Interviewer: The target is a serine/threonine protein kinase from Streptomyces, possibly a single domain of it.

Target sequence: MEALIPGDPVTVGPYRVVARLGSGGMGRVYLARTPGGRSVAVKVVHPELARDPEFRRRFAREVAAARAVDGRFTAQVLGAGVDDPTPWLSTVFVPGMSLAEAVAEHGPFPVESALALARGLAAALAAVHAAGLVHRDLKPSNVLLGPDGPRVIDFGISGCTGT

Starting binder sequence: MRAALLALFRRSRSRAARRFRRGGRRFTDERFERAYEVLEERDGELAERLARLAARSRDDDERDFILALFYWIDYLVEEREERR

Designer: All structures here are computed, and every effect comes from a prediction of the interface rather than a measurement.

Interviewer: Is the variant with L to F at binder position 76 going to bind the target worse?

Designer: No, about equally, by the prediction. In the binder's fourth helix, L76 rests against the target's loop residues P108 and F109. Phenylalanine keeps both and reaches target A114, but binder R49 and E62 lose contacts elsewhere. The parent sequence, our best so far, stays.

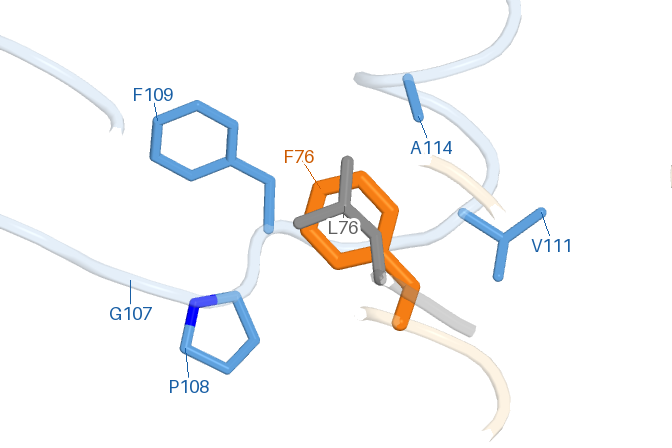
L to F at position 76 near target P108, F109 and A114, with the old side chain gray, the new one orange and target residues blue. These views use one predicted model apiece and draw its polar contacts as dashes; the description keeps to bonds found in a majority of the models.

Interviewer: Take D to R at position 43, L to D at 69, L to A at 76 and R to K at 80. Better binder or worse?

Designer: A far worse one is predicted, with no reliable placement on the target. Binder D43 forms a salt bridge with target R119, which arginine would repel. Aspartate at 69 would put charge against the target's nonpolar L121, and alanine shrinks the side chain at 76. The blame can't be assigned to any single substitution.

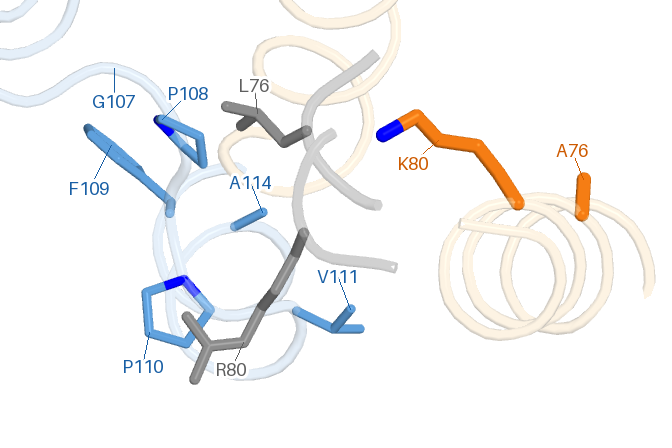
L to A at position 76 and R to K at 80, overlaid on the parent's pose near target P108, F109 and V111.

Interviewer: Does L to F at position 46 make the binder less effective?

Designer: Yes, predicted binding is weaker. L46, in the binder's third helix, lies against target A118 and R119. The variant's position is uncertain, but a rigid ring may fit poorly where the helices meet.

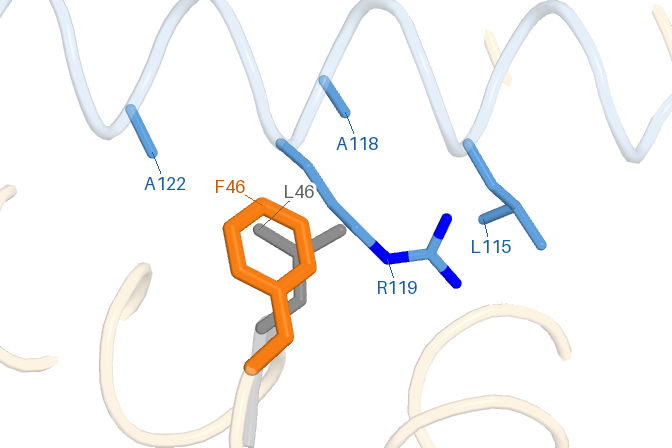
L to F at position 46, beside target A118 and R119.

Interviewer: Will E to H at position 62 weaken binding?

Designer: Yes, in the prediction. E62, in the binder's fourth helix, touches target V134 and hydrogen-bonds to H129 and the backbone of H135. Histidine probably can't reproduce that carboxylate geometry, though the variant has no dependable pose to inspect.

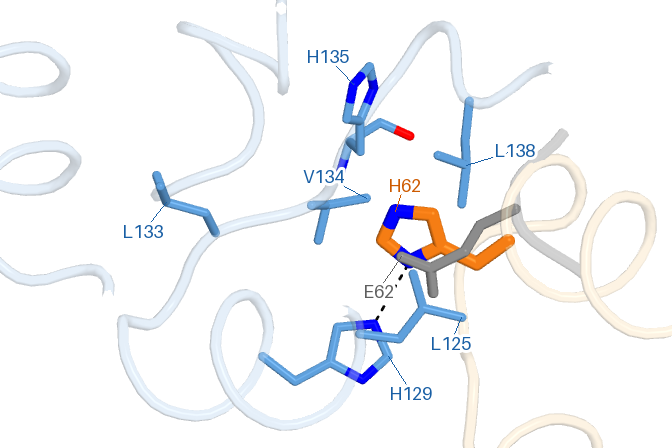
E to H at position 62, near target H129, V134 and H135.

Interviewer: How would you assess L to R at position 46, D to V at 59, L to F at 76 and E to R at 79?

Designer: As a much worse binder, computationally, and its placement is unclear. Arginine at 46 would bring positive charge beside target R119, valine at 59 can't keep the salt bridge to target R136, and the charge reverses at 79, next to target P108. Phenylalanine at 76 is tolerated alone, so suspicion falls on the others.

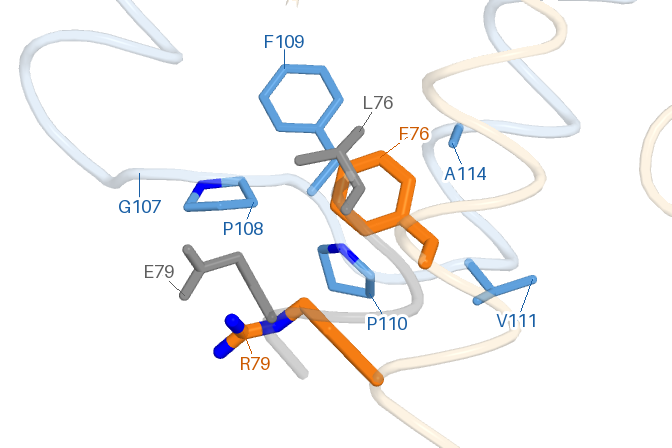
L to F at position 76 and E to R at 79, near target P108 and F109.

Interviewer: Is the binder less effective with L to I at position 46, R to K at 49, L to M at 53 and I to V at 73?

Designer: Yes, it is expected to be, and no clear pose emerges. Binder L46, R49 and L53 line the target helix around A118 and A122, while I73 has no consistent contact. Each substitution conserves the chemistry, so shape may matter here, though I can't say at which position.

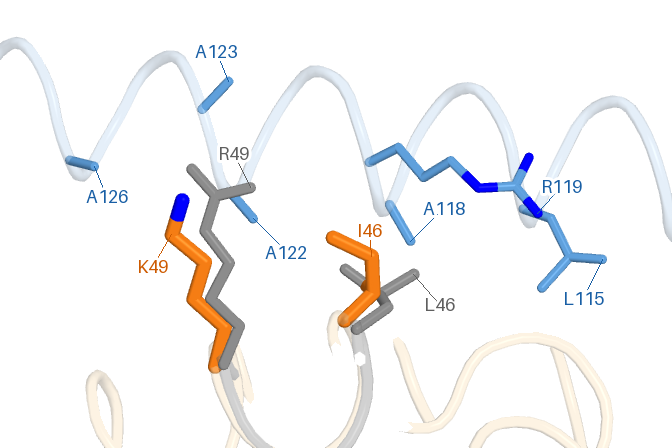
L to I at position 46 and R to K at 49, facing target A118, R119 and A122.

Interviewer: Is the variant with E to L at position 62 going to bind worse?

Designer: Yes, the prediction is worse, without a settled pose. Leucine could cover target V134, but its side chain can't hydrogen-bond to H129 or H135. Taken with the histidine variant, this suggests the site favors glutamate's particular polar reach.

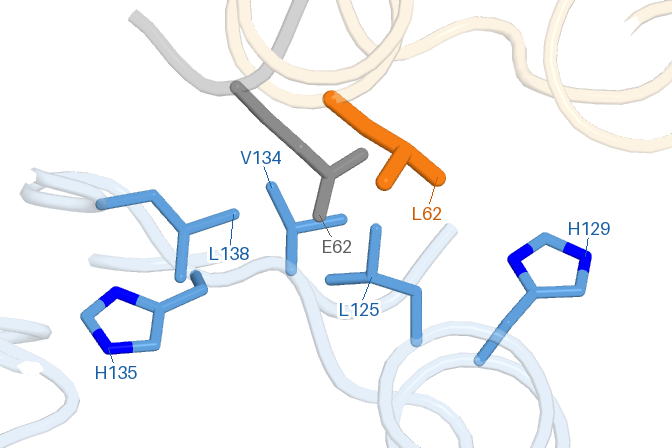
E to L at position 62, near target H129, V134 and H135.

Interviewer: Does R to Y at position 49 give a better or a worse binder?

Designer: A worse one, as modelled, with uncertain placement. Binder R49 touches target A122, and an aromatic ring may be awkward there. Yet the first variant loses that contact at no apparent cost, so the contacts don't fully explain this.

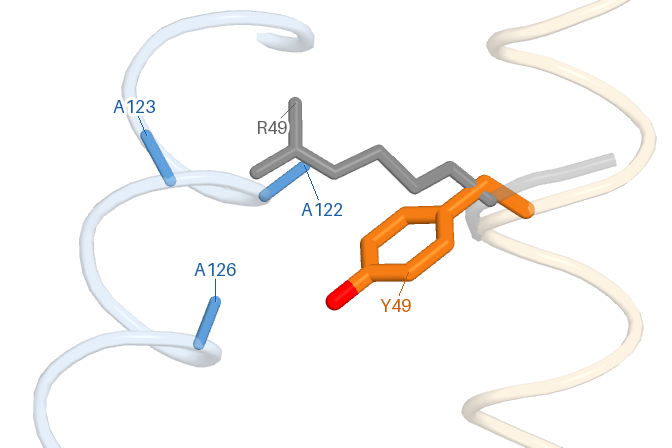
R to Y at position 49, beside target A122, A123 and A126.

Interviewer: Does R to Y at position 83 make it less effective?

Designer: No, about equally effective in the prediction. This position is at the end of the binder's fourth helix, and neither side chain touches the target consistently. The parent sequence stays.

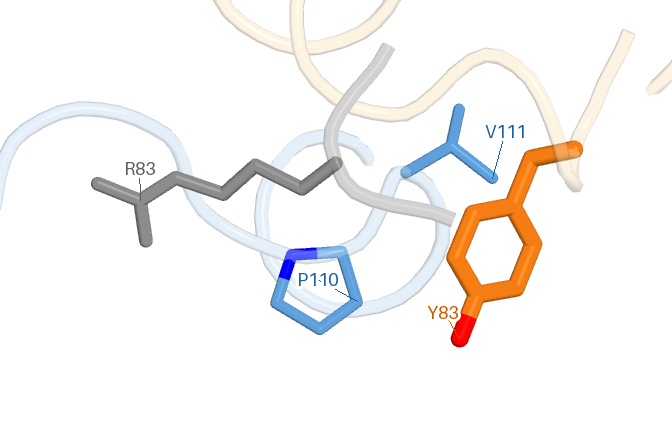
R to Y at position 83 near target P110 and V111, with the old binder overlaid on the new pose.

Interviewer: Will L to K at position 46 bind worse?

Designer: Yes, far worse by the prediction, with no trustworthy pose. Lysine would replace leucine's nonpolar cover over target A118 with a positive charge near R119. Since phenylalanine also loses ground, this position seems to need both a hydrophobic side chain and a suitable shape.

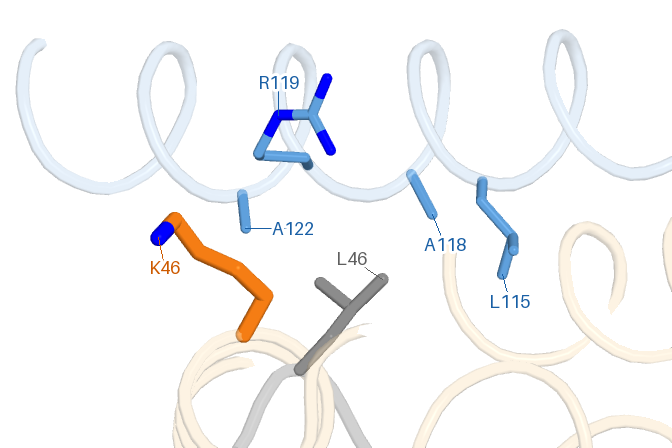
L to K at position 46, beside target A118 and R119.

Interviewer: And L to V at position 76, better or worse?

Designer: Predicted binding is far better, and this becomes the parent sequence. Valine gives up target P108, keeps F109 and gains V111 and A114. Binder I73 now meets target L115, although binder E62 loses its backbone hydrogen bond. The compact, branched side chain may let the helix settle more snugly than leucine or phenylalanine allows.

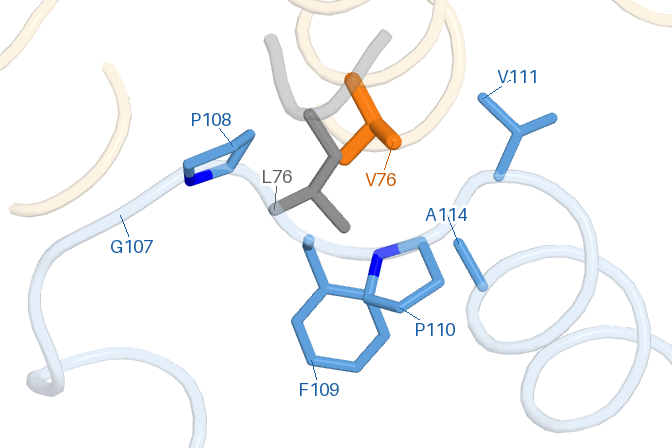
L to V at position 76, among target P108, F109, V111 and A114.

Interviewer: Does Y to W at position 75 make that parent less effective?

Designer: No, it is computed to be about as effective. Binder Y75 has no persistent contact, whereas tryptophan lies against target G107 and P108. Binder R80 and E81 also gain contacts, but V76 loses target F109. The added contact brings no clear benefit, so tyrosine stays.

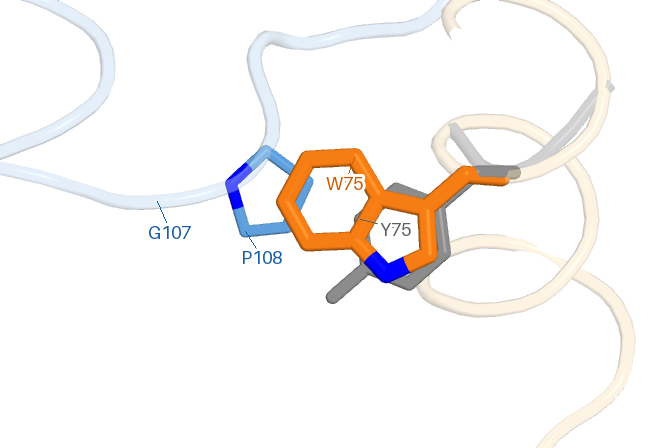
Y to W at position 75, beside target G107 and P108.

Interviewer: Is the variant with W to Y at position 72 going to bind worse?

Designer: No, about equally, as predicted. In this parent, W72 of the fourth helix touches target V103, F109, A114 and L117. Tyrosine keeps V103 and F109 and adds a hydrogen bond to the F109 backbone, perhaps offsetting the lost nonpolar contact. The parent sequence is unchanged.

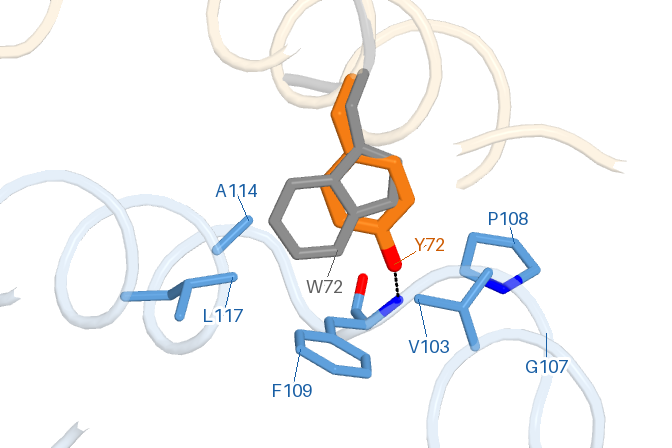
W to Y at position 72, near target V103, F109, A114 and L117.

Interviewer: Consider D to S at position 59, D to S at 61, W to Y at 72 and V to I at 77. Better or worse?

Designer: Better in the prediction, and all four enter the parent sequence. Binder S59, in a loop, keeps target V134 and adds a hydrogen bond to the H135 backbone. Where D61 only grazes the target, S61 rests on R136 and hydrogen-bonds to the L138 backbone. Y72 bonds to the target's F109 backbone in place of tryptophan's packing, and I77 keeps the contact with target V111. Binder E62 also regains its backbone bond.

Small polar side chains plausibly suit the target loop's available backbone. Tyrosine alone is neutral, but no substitution can be singled out for credit.

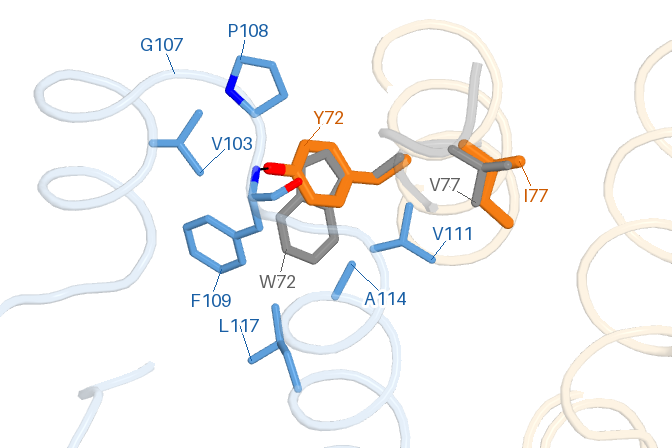
W to Y at position 72 and V to I at 77, near target F109 and V111.

Interviewer: Does R to V at position 80 make the binder less effective?

Designer: No, predicted binding is similar. R80, late in the binder's fourth helix, hydrogen-bonds to the backbone of target P108 and F109 and touches V111. Valine keeps only the V111 contact, while binder M1 and R2 gain contacts that might compensate. Arginine stays.

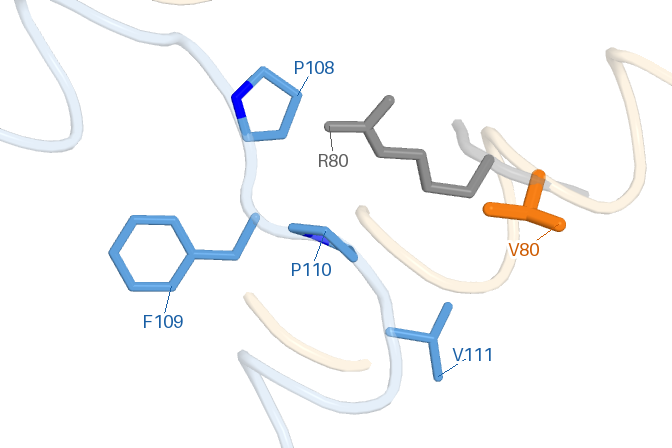
R to V at position 80, near target P108, F109 and V111.

Interviewer: Will R to L at position 42 weaken binding?

Designer: No, it is modelled as about equal. Both side chains, in the binder's second helix, lean on target L115, so nonpolar contact appears sufficient. Binder R80 loses its backbone bonds without evident cost. The parent sequence stands.

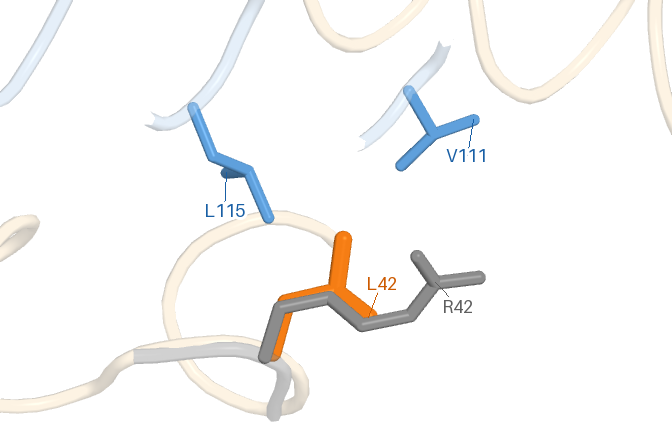
R to L at position 42, near target V111 and L115.

Interviewer: Is R to E at position 80 better or worse?

Designer: Neither; the prediction stays comparable, and it isn't carried forward. Glutamate keeps target V111 but loses the backbone bonds, and binder R58 comes close to the like-charged target R136. As with valine, arginine's bonds look dispensable.

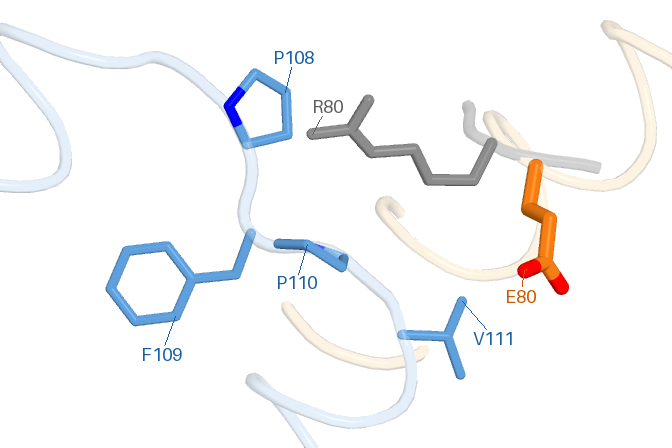
R to E at position 80, near target P108, F109 and V111.

Interviewer: Which design is best overall?

Designer: The one combining D to S at positions 59 and 61, W to Y at 72, L to V at 76 and V to I at 77. It has a confidently modelled interface and is predicted to bind far better than the start.

Its sequence: MRAALLALFRRSRSRAARRFRRGGRRFTDERFERAYEVLEERDGELAERLARLAARSRSDSERDFILALFYYIDYVIEEREERR

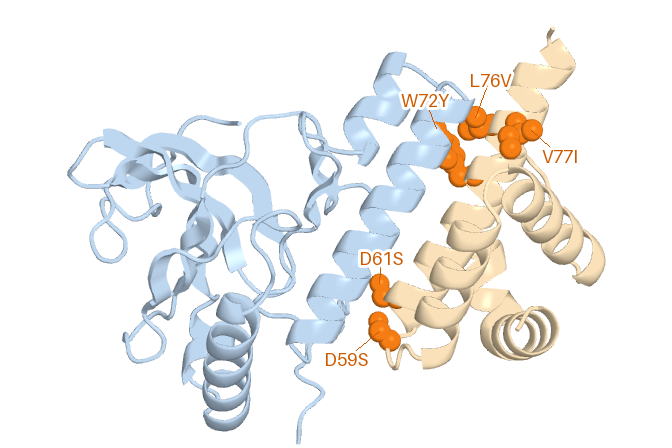
The final complex, with the target pale blue, the binder pale orange and side chains that differ from the start as orange spheres.

Interviewer: What does this target want from a binder?

Designer: The predictions favor nonpolar cover along the target helix from V111 to A126, supplied by binder L46, L50, L53, F65, I66 and L69, although only L46 is varied alone. At one end, they favor compact valine at 76, the source of the largest gain, with tyrosine or tryptophan at 72. At the other, they favor glutamate at 62 for target H129 and H135. Serines at 59 and 61 reach the neighboring target backbone, though their support comes from a combined variant.

Beside target R119, the favored design keeps binder D43 and avoids lysine or phenylalanine at 46. The predictions also disfavor tyrosine at 49 and histidine or leucine at 62. Binder positions 42, 75, 80 and 83 tolerate the substitutions tried, and extra contacts alone don't ensure better predicted binding.